# Shaping a minibinder against Thermococcus phosphoserine phosphatase

The binder covers an exposed strand edge on Thermococcus phosphoserine phosphatase, along with a neighboring hydrophobic patch bordered by charged side chains. This 65-residue minibinder pairs its own strand with that edge, rests its first helix beside the pairing and lays its second helix across the patch.

Target sequence: MERIAFIDIEGTLTEYEFWNEIANYVEKGNEIRELLYNGLRGEIDWFEGFMKRIELIKGVDKKLILKASQKLELQPQARELVELLKSEGFYVVLVSGGFKEVVKKALTYTNANMLIANKLLFKDGKVCGVYLSFRSKDEILDRFSAERSFVLAIGDGSNDIPMFKRANVSIAVGNNKKAIEHADFNANNLDELIKLVSEVLENGVEIRRGYALPQEGTLETP

Starting binder: MRRKRLSREERIRLLREGQELLERWEREVDRAIEDAIETGGNLVVVAASDSLLTQAISIFVRVIR

Predicted starting complex, target first:
Amino acid sequence: MERIAFIDIEGTLTEYEFWNEIANYVEKGNEIRELLYNGLRGEIDWFEGFMKRIELIKGVDKKLILKASQKLELQPQARELVELLKSEGFYVVLVSGGFKEVVKKALTYTNANMLIANKLLFKDGKVCGVYLSFRSKDEILDRFSAERSFVLAIGDGSNDIPMFKRANVSIAVGNNKKAIEHADFNANNLDELIKLVSEVLENGVEIRRGYALPQEGTLETP
Amino acid sequence: MRRKRLSREERIRLLREGQELLERWEREVDRAIEDAIETGGNLVVVAASDSLLTQAISIFVRVIR
Repeated sequence: MERIAFIDIEGTLTEYEFWNEIANYVEKGNEIRELLYNGLRGEIDWFEGFMKRIELIKGVDKKLILKASQKLELQPQARELVELLKSEGFYVVLVSGGFKEVVKKALTYTNANMLIANKLLFKDGKVCGVYLSFRSKDEILDRFSAERSFVLAIGDGSNDIPMFKRANVSIAVGNNKKAIEHADFNANNLDELIKLVSEVLENGVEIRRGYALPQEGTLETP
Repeated sequence: MRRKRLSREERIRLLREGQELLERWEREVDRAIEDAIETGGNLVVVAASDSLLTQAISIFVRVIR
């Protein structure tokens, strides 16, 4: 049985959030922050809020986007987490609603197997649009045919709930109330997350915990 | 029926095939982006076909243990 981990980046493997950072450089920054937080808390539709934030940065100079993106730093524990998962036979997929140019260092730093992210588009050096890899994260799990695999999902916000619902095991990181309510487990930080993952994998988490897969395919151990 | 084990040579071949599919997919995405930007409009939104990506993913998942 294949093992696949889907891990959010911003807010999960980082303290950094691109939208908070770019908000420091643009006139409509407070509106951007409001849309971000309401979306993360589940108070507005995540995708609608995301598209409104894109609209608010239309025409922003690429140099400002790059300046904001340079502030992203991965926590050292992010590499440790990915190494642990790979040593346990997981194919590790980083799934971000953020932008590839902003988050691509996460792939290199953690040595994950794949990164799936959106892309910010530029014309004449200014933001003109977006390339969407997905509208909701569960679309990514569908592409992996994840129903035939053991799926671990890790994230921090309401936008991660769609992948939590498709996972065999889901872990919310941090203190987002709505994400925690829809996850099987919660860790306050990456150090606790690594310990929790180690315990779950060593103890052989059982599907009988009352949050079985939405649709169980044939899940067989070799 | 038990799943057939992959030889080392077959794993290498499949990894190469998956990589070629990813490269083709990236070219299709780049083309779609270029076409959309050139056409223009108030806000450019692109969602390219991911059939090639799905095929590559199925190969990569198959070759992991």

All structures and binding outcomes here come from computation, and none has been measured. Each variant is built on and compared with the baseline, the best design up to that point.

## The strand pairing and the second helix

What does V46E do in the binder's strand?

Prediction: It is expected to reduce affinity. Valine makes backbone hydrogen bonds with target V130 and L132 while resting against Y131. With glutamate, the binder cannot be placed reliably, perhaps because a charge suits this nonpolar contact poorly.

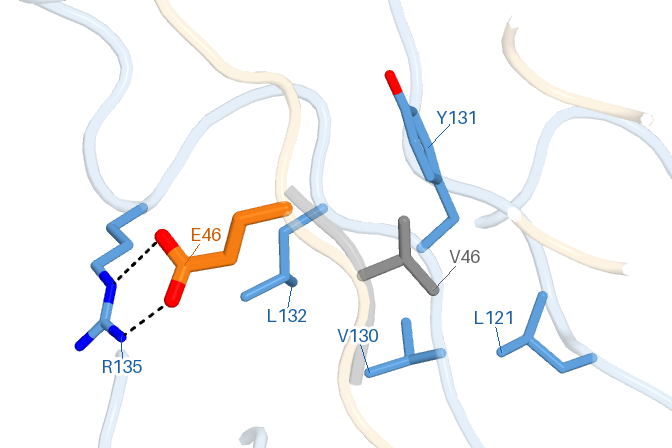
V46E near target V130, Y131 and L132, with the old side chain gray, the new one orange and target residues blue. Here and below, any dashes link polar atoms that lie close in one sampled model; the text counts only contacts that most of the models share.

How does T54L+R65A, in the second helix and at the C terminus, fare?

Prediction: The pair is computed to be strongly favorable and becomes the baseline. Binder T54 only grazes target R143, whereas leucine lies against I140 and R143. Binder residue 65 trades a faint contact with target G89 for packing against E2, and binder D50 loses its salt bridge to target R143. This variant cannot separate the two mutations' contributions.

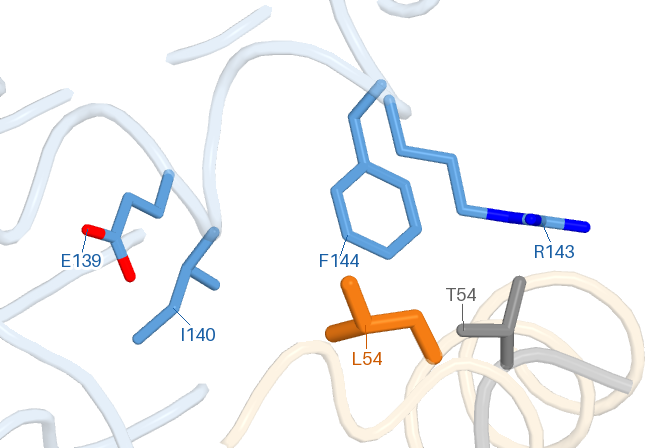
T54L beside target I140, R143 and F144.

What follows from L53F in the second helix?

Prediction: Predicted binding is greatly reduced. Both side chains touch target M114 and I116, but with the ring present, binder L54 loses target I140 and binder I57 loses target Y91. The extra bulk may shift the helix.

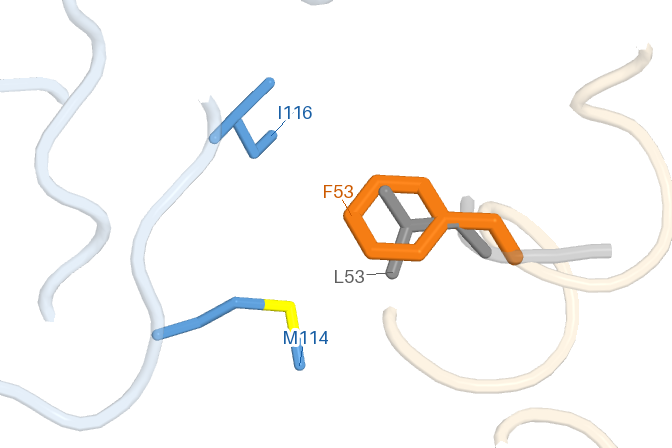
L53F with target M114 and I116.

What about R62L, near that helix's end?

Prediction: The calculation strongly disfavors it. Arginine lies against target E2, while the leucine variant yields no dependable bound structure. A positive charge plausibly suits this acidic neighbor better.

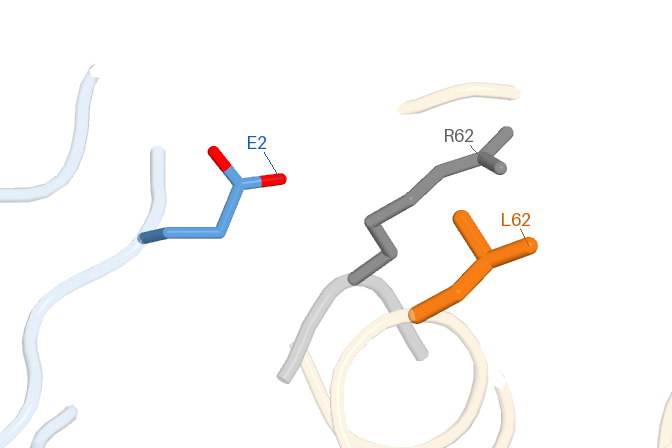
R62L next to target E2.

Does D50N, early in the second helix, matter?

Prediction: It is expected to enhance affinity and is carried forward. Aspartate only brushes target Y131 and S133, but asparagine hydrogen-bonds to the S133 backbone. An amide can donate a hydrogen bond where a carboxylate cannot, which may explain the gain even though binder L54 loses contact with target I140.

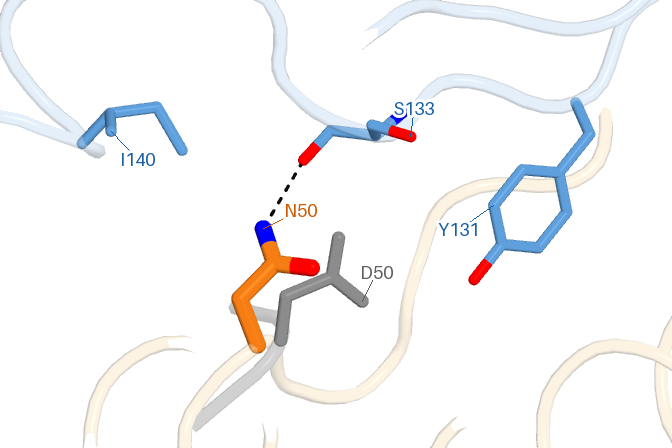
D50N among target Y131, S133 and I140.

How does L54S compare, a turn farther along?

Prediction: It is computed to be unfavorable. Leucine touches target R143 and F144, whereas serine reaches only R143. A new hydrogen bond from binder S58 to target R143 apparently fails to repay the lost hydrophobic contact.

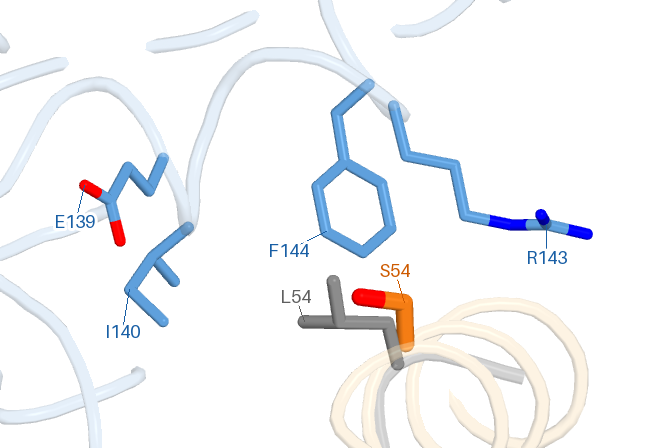
L54S facing target I140, R143 and F144.

## The strand and its flanking loops

What happens with L43W, in the loop before the binder's strand?

Prediction: Predicted binding is improved, and tryptophan joins the baseline. Leucine contributes a backbone hydrogen bond with target V130. Tryptophan instead spreads across target I54, E55, K58, C128 and G129, while binder V44, V45 and A48 gain contacts with target C128, M51 and Y131, respectively. The broad ring probably helps by spanning the target's helix and strand.

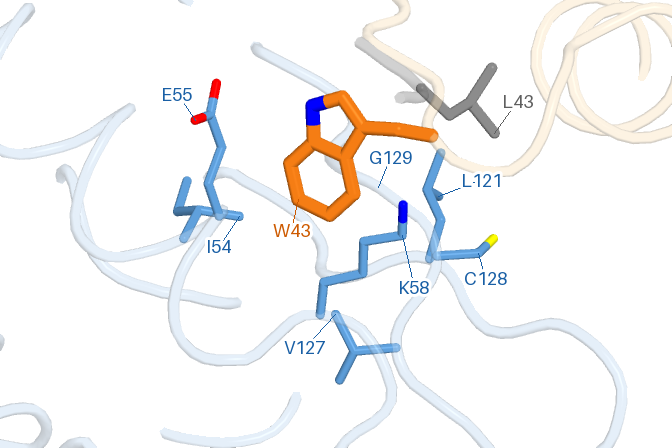
L43W amid target I54, E55, K58, C128 and G129.

What does I37L+A47E do, in the first helix and the loop after the strand?

Prediction: Predicted binding is essentially unchanged, so the baseline stays. Binder residue 37 exchanges packing against target K123 for a backbone hydrogen bond to it. Where alanine hardly reaches the target, binder E47 touches target L132 and forms a salt bridge with R135. These contacts bring no evident net gain.

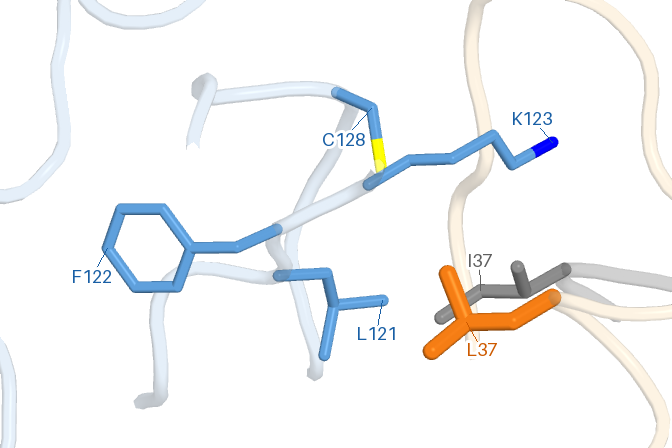
I37L near target L121, K123 and C128.

And V44P+A47E, in the strand and the following loop?

Prediction: The pair is computed to be about neutral and is not kept. Proline has no backbone NH, and binder residue 44 loses its hydrogen bond with target C128 while retaining the one with V130. It also packs against target L121 and G129, and binder E47 again pairs with target R135.

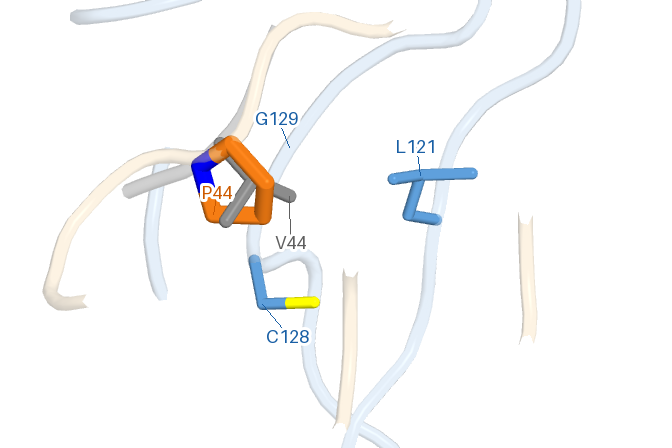
V44P, from the double mutation, with target L121, C128 and G129.

How does V44P behave alone?

Prediction: It is expected neither to help nor to hurt. The target C128 bond again gives way to packing against L121 and G129, and binder A48 gains a backbone hydrogen bond with target L132. These changes may offset one another.

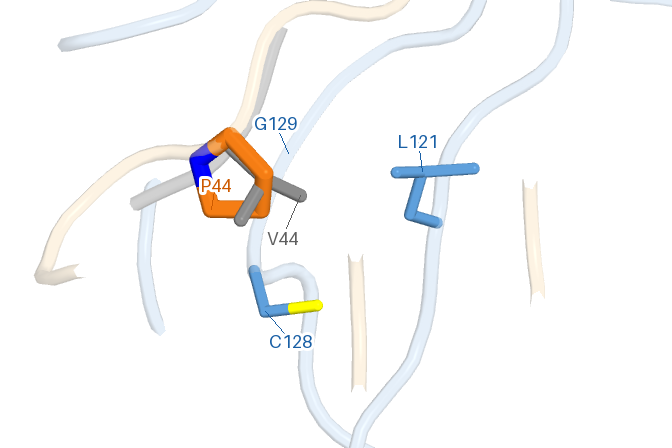
V44P beside target L121, C128 and G129.

What does A47E do by itself?

Prediction: The calculation shows no clear preference. Glutamate replaces alanine's faint contacts with packing against target L132 and the salt bridge to R135, while binder V44 stops packing against target C128. Surface salt bridges often yield little because both charges must shed water, which may apply here.

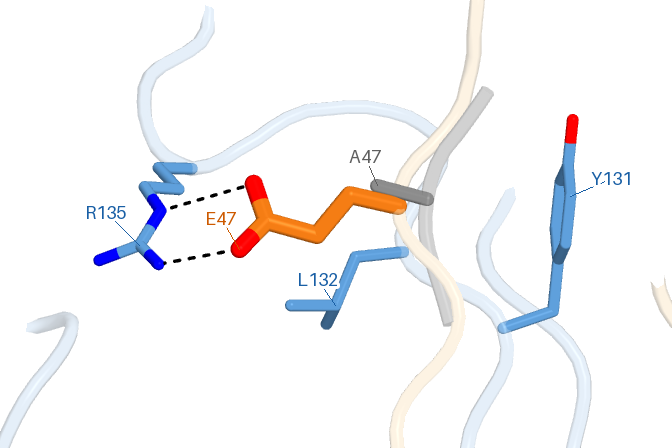
A47E with target Y131, L132 and R135.

Does N42D, in the loop before the strand, change anything?

Prediction: Expected affinity stays about level. Asparagine both touches and hydrogen-bonds to target K58, while aspartate keeps only the packing. Despite the opposite charges, no salt bridge appears in the model.

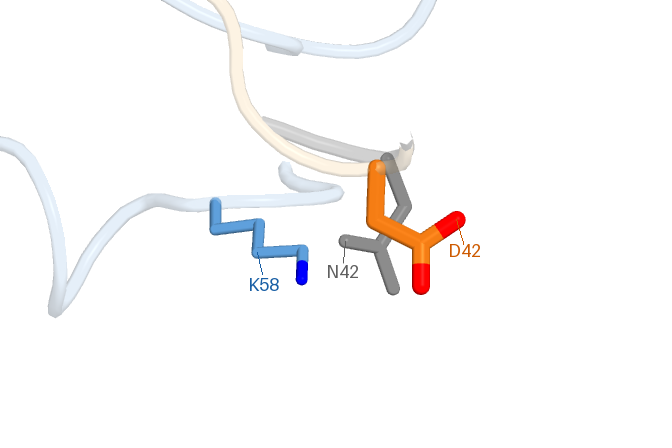
N42D next to target K58.

## Along the second helix

What is the effect of L54Y?

Prediction: It is computed to be roughly neutral. Tyrosine preserves leucine's contacts with target R143 and F144 and adds I140. Reaching more surface from this position seems to offer little.

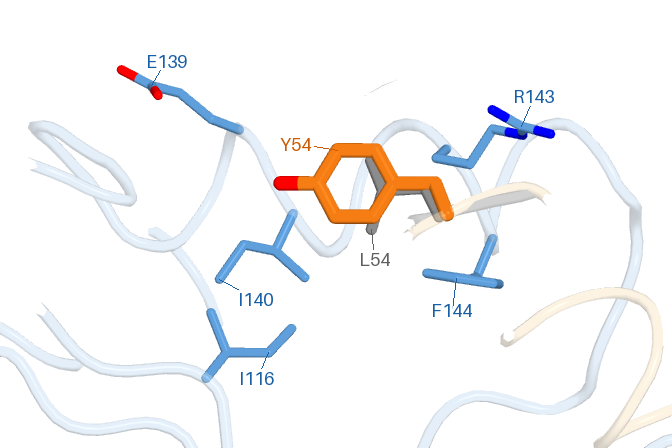
L54Y among target I140, R143 and F144.

How does M1V+F60L, at the N terminus and in the second helix, turn out?

Prediction: It is expected to hurt substantially. Binder residue 1 has no stable target contact in either form, and residue 60 touches target Y91 in both. Farther away, binder W43 loses target E55 and C128 but gains M51, and binder V44 loses its backbone bond with target C128. Removing an aromatic partner for target Y91 is a plausible cause, though neither mutation is tested alone.

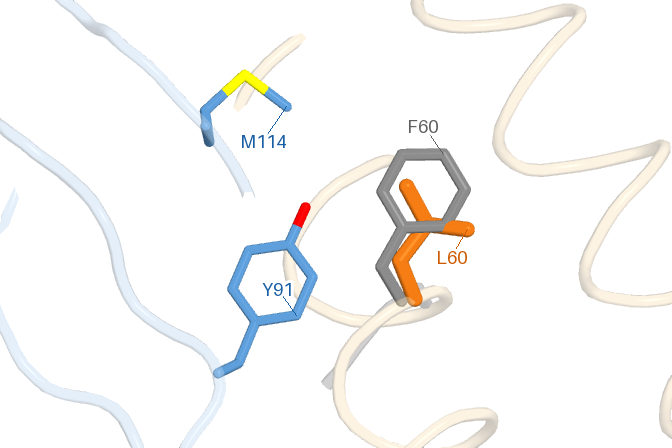
F60L near target Y91 and M114.

What comes of lengthening an amide side chain with N50Q?

Prediction: Predicted binding is much the same. Asparagine's hydrogen bond to the target S133 backbone is replaced by one from glutamine to Y131, with packing against S133. One polar contact appears to substitute for the other.

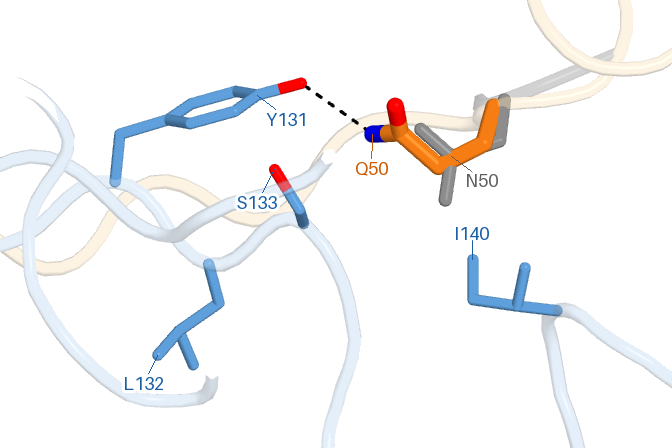
N50Q beside target Y131, L132 and S133.

What about I64T, at the end of the helix?

Prediction: It is neither favored nor disfavored by the calculation. Threonine, branched like isoleucine, still rests against target Y91, suggesting that a smaller, more polar residue suffices here.

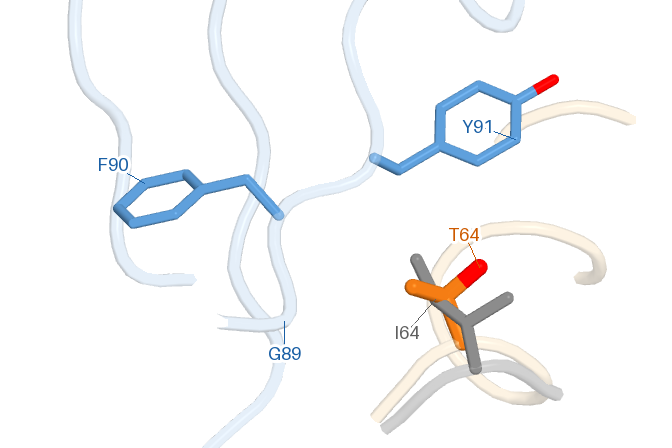
I64T with target G89, F90 and Y91.

What happens when L54T restores the starting residue?

Prediction: Little change in affinity is expected, and leucine stays. Threonine now touches both target R143 and F144, as leucine and tyrosine do, whereas serine misses F144. This cautions against crediting leucine alone for the gain from T54L+R65A, although the baseline has since changed.

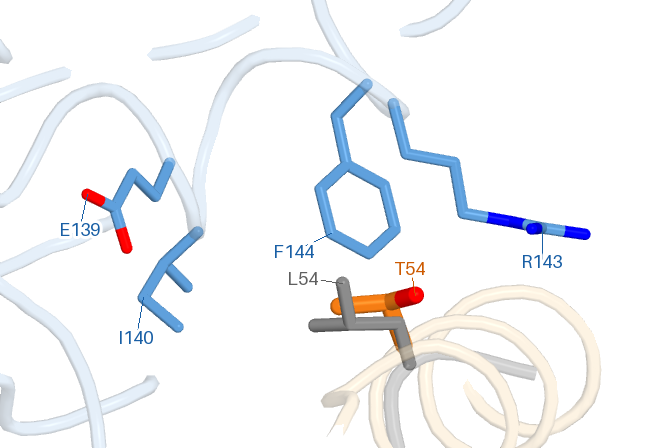
L54T facing target I140, R143 and F144.

## The whole interface

The best design carries L43W+D50N+T54L+R65A. Its predicted binding is greatly improved over the start, and its interface is modeled with confidence.

Final binder: MRRKRLSREERIRLLREGQELLERWEREVDRAIEDAIETGGNWVVVAASNSLLLQAISIFVRVIA

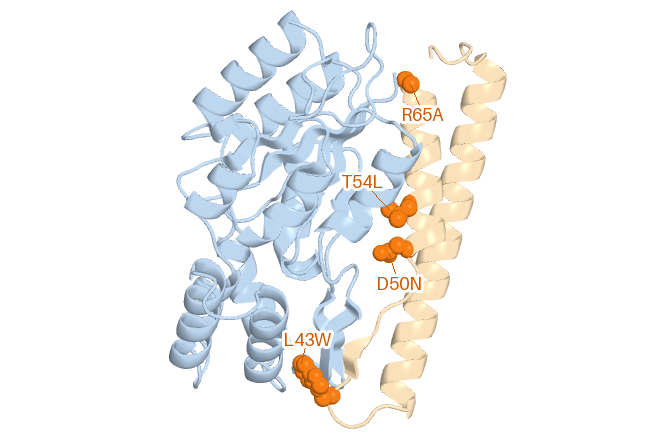
The final complex, with the target pale blue, the binder pale orange and side chains that differ from the start as orange spheres.

The predictions favor a binder strand, residues 44 to 46, paired with the target backbone at V130 and L132, with nonpolar V46 against target Y131. Before the strand, they favor a broad aromatic at binder position 43, reaching target I54, E55 and K58. After it, they favor a neutral amide at position 50 that can hydrogen-bond to target S133 or Y131.

On the second helix, binder L53, I57, F60 and V61 cover the hydrophobic patch around target Y91, M114, I116 and F144. Binder position 54 accepts leucine, tyrosine or threonine, all of which reach target F144. Alanine at binder position 65 is supported only as part of a pair.

The calculations argue against glutamate at binder position 46, phenylalanine at 53, serine at 54 and leucine in place of R62, and less certainly against replacing F60 with leucine. Adding acidic side chains at loop positions 42 and 47 brings no predicted benefit.